# Side-chain replacements in a minibinder against an S23 ribosomal protein

The site considered here on the S23 ribosomal protein from Bacteroidota poses a problem of mixed chemistry. Its helices display aromatic and aliphatic side chains among charged ones, mostly arginine and lysine, so a binder must bury nonpolar surface without depriving nearby charges of water or a partner.

Target sequence: MFLQLNHQQFDIYKVSRVFVKECYKATSSFPPEEKFTLTQQIRRAAFSVFLNIAEGFSRKSSIERKRFFEISRGSLNEIDAALDVAADLGYCQKERLSELGTYALRTYQMLSKLISS

Starting minibinder, 65 residues: MKEVFKAFKEPIEEAEDSEDLKERLKKALEDILEKYEEDIDDDDEEATLKVIDDMLDAMIEILQN

Folding the sequences together gives this model.
Amino acid sequence: MFLQLNHQQFDIYKVSRVFVKECYKATSSFPPEEKFTLTQQIRRAAFSVFLNIAEGFSRKSSIERKRFFEISRGSLNEIDAALDVAADLGYCQKERLSELGTYALRTYQMLSKLISS
Amino acid sequence: MKEVFKAFKEPIEEAEDSEDLKERLKKALEDILEKYEEDIDDDDEEATLKVIDDMLDAMIEILQN
């Protein structure tokens, strides 16, 4: 099923790319005092999600690939927690982040499958 | 724009890659930033999203080759 593995790789890149851009858009409305704190933390973690997906696919060892995918999934958890804090502080409304949430979940589920395979 | 660039650099610096690979990734991001530097305001969301797309494409290309 070699073509299916290639489709998984392209699908997760497509999905996680949208997720990264949604994180940028969500944090653009945060106040200036968070510029170097919560905003930067979420944006850094979003790029970490994508980078570690690409790192995982660049590795030949199944163990190394899964380790990178686990790091990526951990960065998603970090973003989810940071967005909860942002909502608690009044910087965003989670109900207005449905697109971000959809792509976060899809990325998370794809990573979980890659890790368990 | 500088904030987006910093956000990309930090995970690259932390990655378990050779210094040569990290330098290639950072150079690609710097080249992309220079390409857009005078044409993009901090408020231009569409242009910033395009820069992000270019940076993500560069990551795939460098890591896949």

All structures and binding outcomes described here come from computation, not measurement. Each step modifies the best design so far and is judged against it.

## Step 1: D42E/Q64N

The binder's loop residue Asp42 has no lasting target contact, while Gln64, in helix 3, grazes the target's Gln9 and Tyr13. With both replaced, predicted affinity is essentially unchanged, and neither replacement is kept. Asn64 donates or accepts a hydrogen bond at Tyr13, and Glu42 remains unengaged.

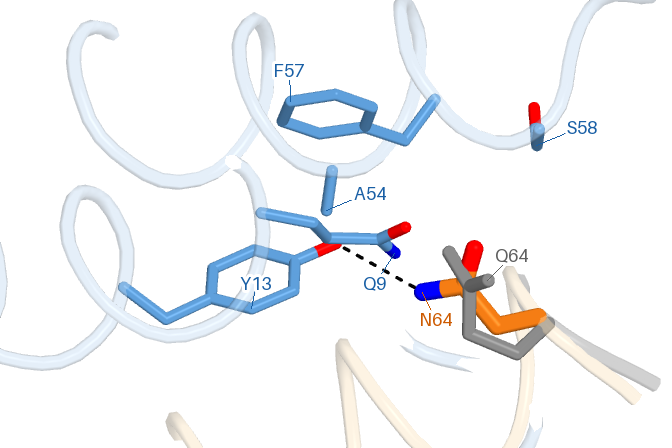
Q64N, with the old side chain in gray, the new one in orange, and target Gln9, Tyr13, Ala54, Phe57 and Ser58 in blue. In every panel, a dashed line is a polar contact in that particular model; the discussion ignores those that don't recur across predictions.

## Step 2: A7T

Ala7, in binder helix 1, rests against the target's Arg43 and Phe47. Threonine ranks worse and is discarded. It also reaches target Arg44, but binder Glu3 loses its salt bridge to target Lys35, and binder Val4 leaves target Tyr24 and Phe47. The branched side chain may lever the start of the helix away.

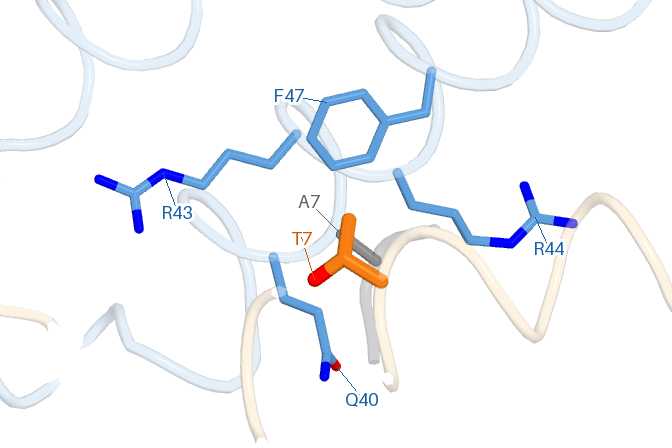
A7T beside target Gln40, Arg43, Arg44 and Phe47.

## Step 3: F8Y/D42R

Phe8, in binder helix 1, lies against target Phe47 and receives a hydroxyl, while the unengaged Asp42 reverses charge. Predicted affinity decreases sharply, and the pair is dropped. No reliable binding arrangement emerges. Burying a hydroxyl could be costly, but the two effects cannot be separated.

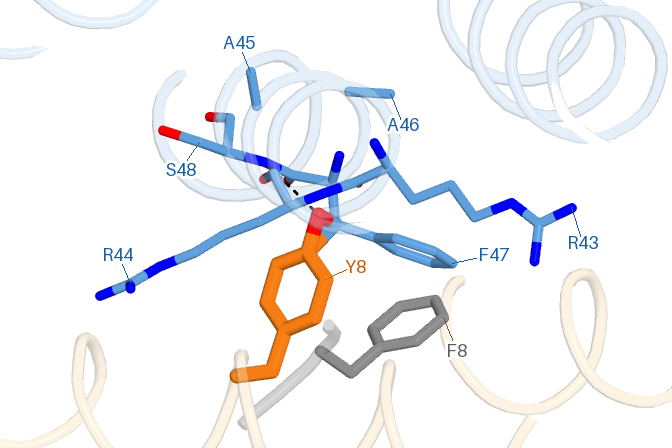
F8Y with target Arg43, Arg44, Ala45, Ala46, Phe47 and Ser48.

## Step 4: E14R

Glu14, in binder helix 1, has no regular partner on the target. Arginine ranks about the same and is not retained. It finds no partner either, and a new salt bridge between binder Glu10 and target Arg44 brings no evident benefit.

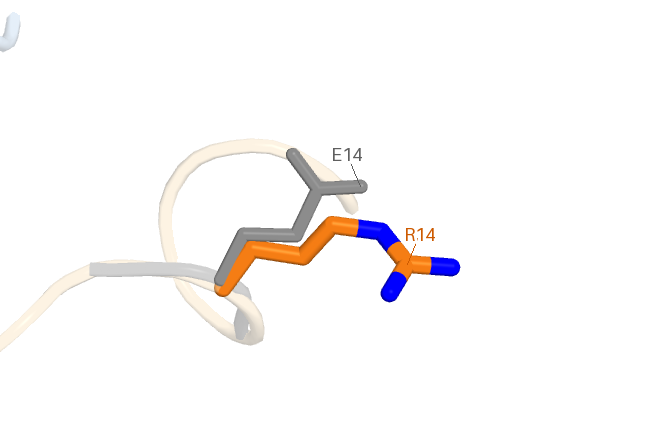
E14R, with no target residue near enough to draw.

## Step 5: Q64N

Binder Gln64, which brushes target Gln9 and Tyr13, is now shortened on its own. The ranking holds level, so glutamine stays. Asn64 again hydrogen-bonds to Tyr13, perhaps merely in exchange for a bond to water.

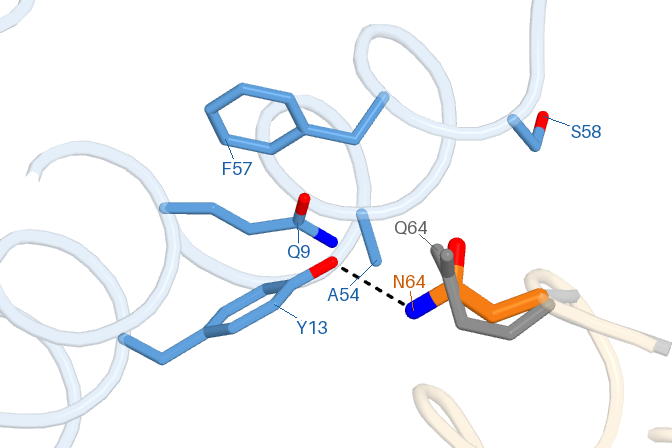
Q64N among target Gln9, Tyr13, Ala54, Phe57 and Ser58.

## Step 6: P11D

Pro11, in binder helix 1, sits against the target's Arg44 and Ser48. Aspartate causes a large decrease in predicted affinity and is rejected. Instead of pairing with Arg44, it makes no persistent contact. The binder shifts, bringing its Leu33 and Met55 onto target Phe47 and breaking its Glu3 salt bridge, which suggests that docking is sensitive to this position.

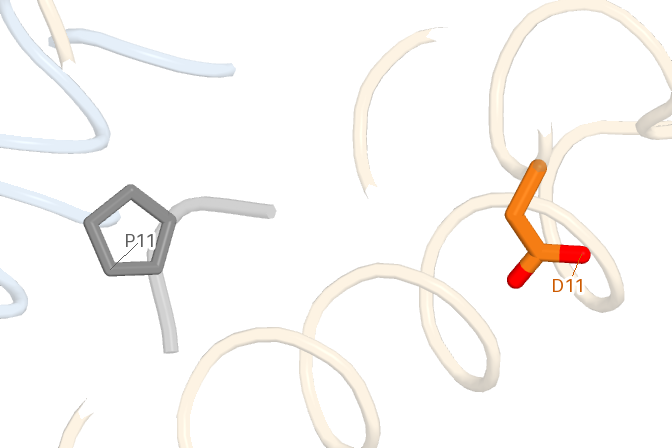
P11D, with the old binder laid onto the new pose and no target residue near enough to draw.

## Step 7: F8L

Leucine replaces binder Phe8, the aromatic neighbour of target Phe47. The variant ranks far worse, and phenylalanine stays. Leu8 has no stable target contact, and the binder moves so that its Leu33 and Leu56 meet Phe47. Hydrophobicity alone seems insufficient here; the ring's shape and reach probably matter.

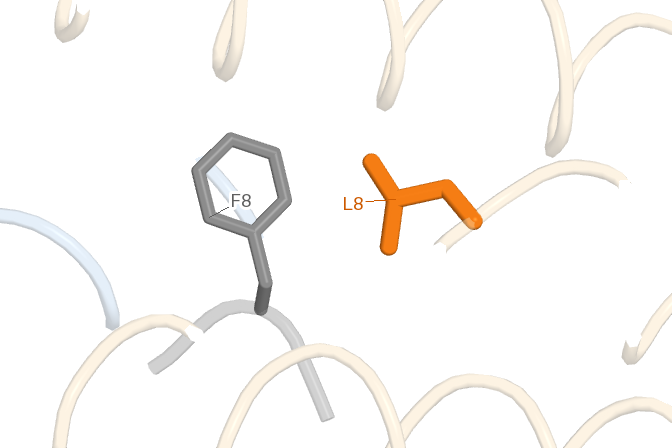
F8L, with the old binder superposed on the new pose and no target residue within drawing range.

## Step 8: M59Q

Met59, in binder helix 3, contacts target Leu51. With glutamine, predicted affinity decreases greatly, so the replacement is abandoned. The binder can no longer be placed with confidence. Glutamine is similar in length, but its amide is probably costly to bury against a leucine.

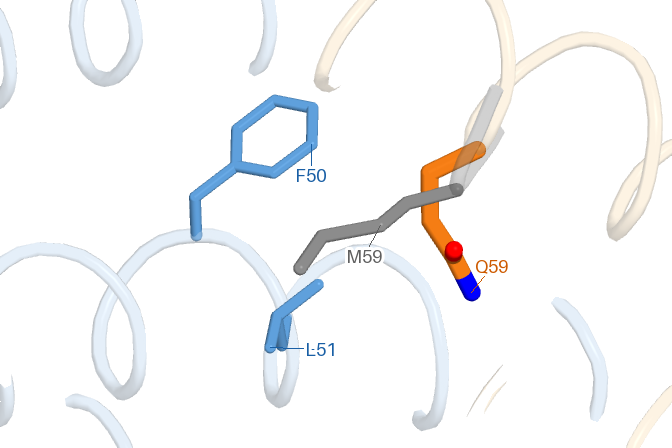
M59Q next to target Phe50 and Leu51.

## Step 9: L56G

Leu56, in binder helix 3, nestles among the target's Arg17, Val20 and Phe50. Removing its side chain gives a design that ranks worse and is set aside. Gly56 only skims Arg17 and Phe50, and binder Asp53 loses a backbone hydrogen bond with Arg17. Glycine likely leaves a cavity and may loosen the helix.

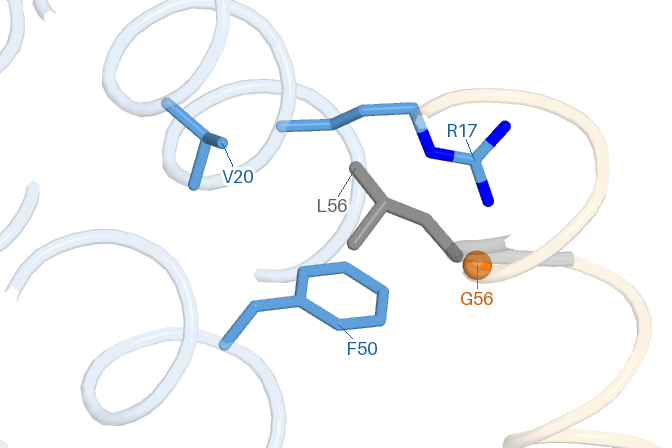
L56G facing target Arg17, Val20 and Phe50.

## Step 10: P11A

Alanine takes the place of binder Pro11, which touches target Arg44 and Ser48. It ranks far worse and is not carried forward. Although alanine generally suits helices, the modelled complex is too uncertain for its contacts to explain the loss.

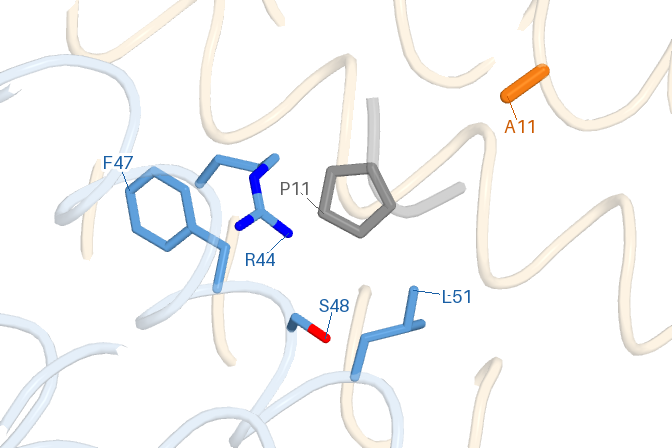
P11A laid onto the earlier design's pose, with target Arg44, Phe47, Ser48 and Leu51.

## Step 11: P11G

Binder Pro11 now becomes glycine, giving up the ring that meets target Arg44 and Ser48. Predicted affinity increases, making this the best design so far. Gly11 itself only grazes the target, but binder Ile12 reaches target Phe47, and binder Glu14 forms a salt bridge with Arg44. The binder's Val4 and Ala7 lose contact with Phe47. Having no side chain here may let helix 1 settle in a way that alanine and aspartate do not.

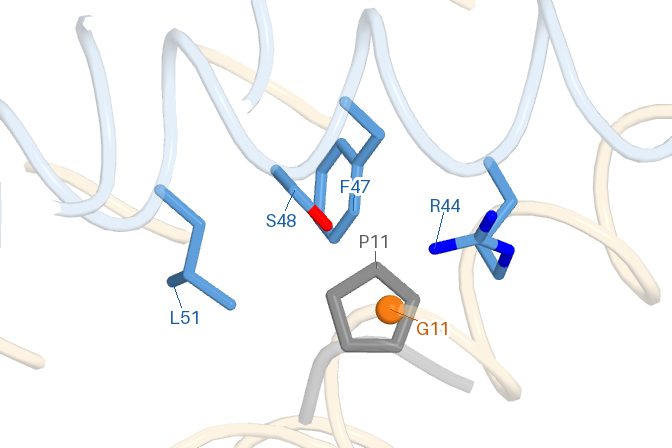
P11G opposite target Arg44, Phe47, Ser48 and Leu51.

## Step 12: T48W/D53W

Two tryptophans enter binder helix 3, where Thr48 touches target Tyr24 and Asp53 forms salt bridges with the target's Arg17 and Lys21. The result ranks far worse, and both are discarded. Trp48 still meets Tyr24 and Trp53 lies against Arg17, but the two salt bridges disappear and binder Leu49 leaves Tyr24. Lost charge pairing, crowding or both could be responsible.

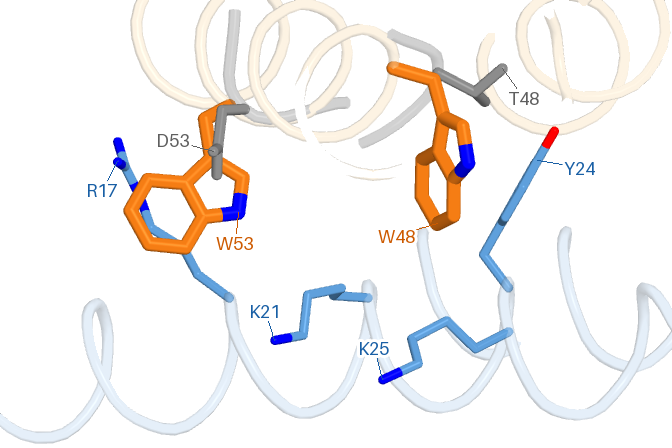
T48W/D53W with target Arg17, Lys21, Tyr24 and Lys25.

## Step 13: V4Y

In the best design so far, Val4 of helix 1 touches the target's Tyr24 and Arg43. Predicted affinity decreases with tyrosine, so valine remains. Tyr4 has the same partners, and the contacts therefore offer no explanation.

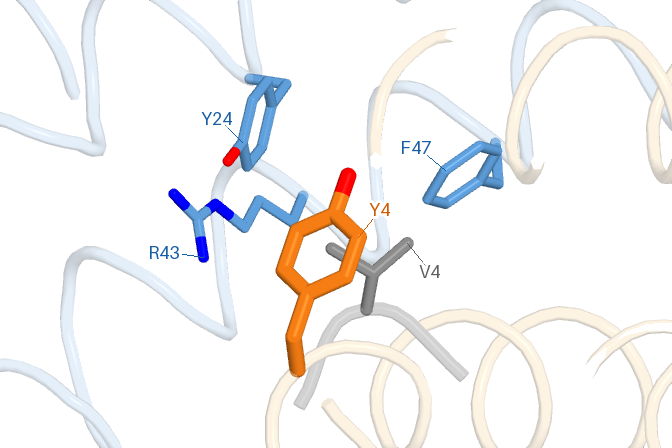
V4Y near target Tyr24, Arg43 and Phe47.

## Step 14: D17L/L21K

The binder's loop residue Asp17 pairs with target Arg59 but lies near the like-charged target Glu55, while Leu21, in binder helix 2, has no sustained target contact. The double replacement ranks better and is carried forward with P11G. Binder Leu17 packs against target Leu51 and Glu55, binder Lys21 forms a salt bridge with Glu55, and binder Ala15 also reaches Leu51. Turning repulsion into attraction while adding nonpolar contact plausibly outweighs the lost Arg59 pairing, though neither replacement can be credited alone.

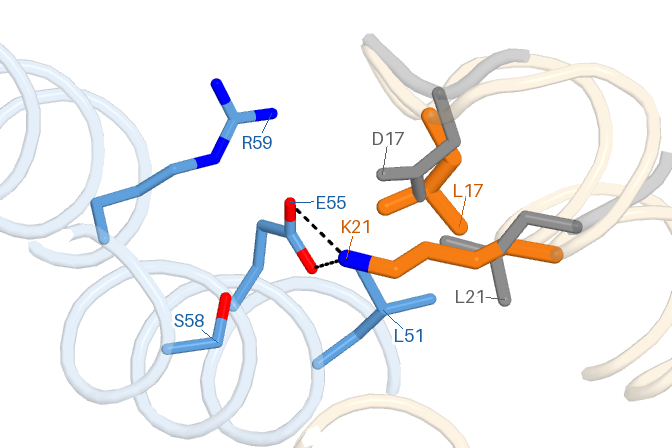
D17L/L21K beside target Leu51, Glu55, Ser58 and Arg59.

## Step 15: E14R

Arginine again replaces binder Glu14, which by now has a salt bridge to target Arg44. Predicted affinity hardly moves, and glutamate is kept. Arg14 rests against Arg44 despite their like charges, and binder Glu10 gains a hydrogen bond to target Gln40. Either that bond compensates, it seems, or the salt bridge contributes little.

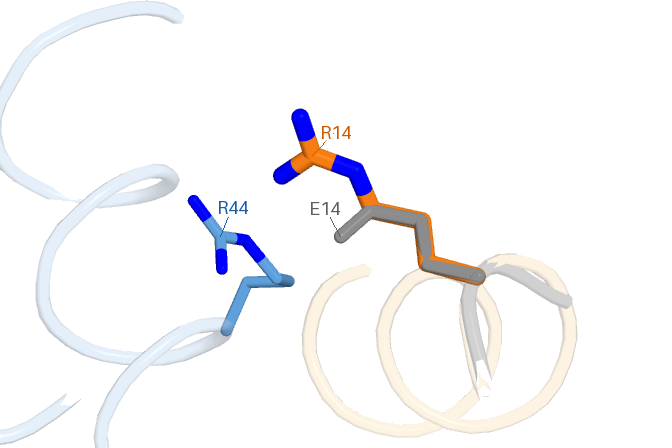
E14R alongside target Arg44.

## Step 16: I60E

Ile60, in binder helix 3, lies against the target's Tyr13 and Phe50. Glutamate increases predicted affinity and is adopted. It preserves both contacts and adds a salt bridge to target Arg17, so its methylene groups probably stand in for isoleucine while its carboxylate reaches the charge. Elsewhere, binder Met55 gains contact with target Phe47, and binder Leu63 leaves target Glu55.

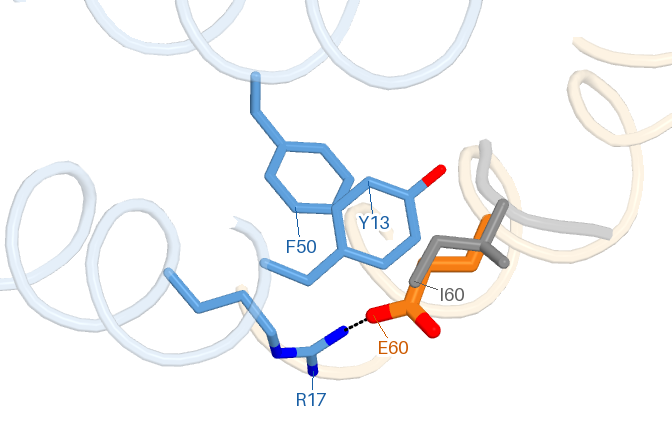
I60E with target Tyr13, Arg17 and Phe50.

## The design with P11G/D17L/L21K/I60E

The best design overall carries these four replacements. It ranks far better than the start, and its interface is predicted with confidence.

Final sequence: MKEVFKAFKEGIEEAELSEDKKERLKKALEDILEKYEEDIDDDDEEATLKVIDDMLDAMEEILQN

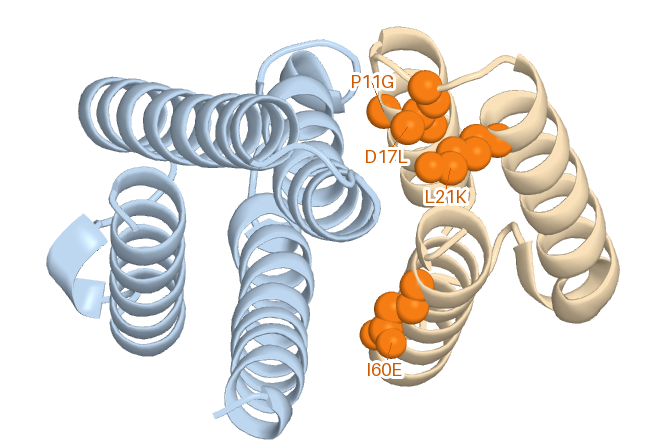
The final complex, with the target in pale blue, the binder in pale orange, and side chains that differ from the start as orange spheres.

## What this target wants from a binder

The predictions favor a nonpolar core over the target's Phe47, Phe50 and Leu51, supplied by phenylalanine at binder position 8, leucine at 56 and methionine at 59. Along helix 1 they favor compact residues: valine at 4, alanine at 7 and specifically glycine at 11.

Around this core, they favor complementary charge. The binder's Asp53, Asp57 and Glu60 gather around target Arg17, with Asp53 also pairing with target Lys21. Near target Leu51 and Glu55, the preferred combination is leucine at binder position 17 with lysine at 21. The replacements tried at binder positions 14 and 64 make little difference, so a modelled salt bridge or hydrogen bond is not in itself a gain.

The predictions argue against shrinking the core side chains or making them polar, adding bulk at binder positions 4 and 7, placing alanine or aspartate at 11, and introducing tryptophans at 48 and 53 together.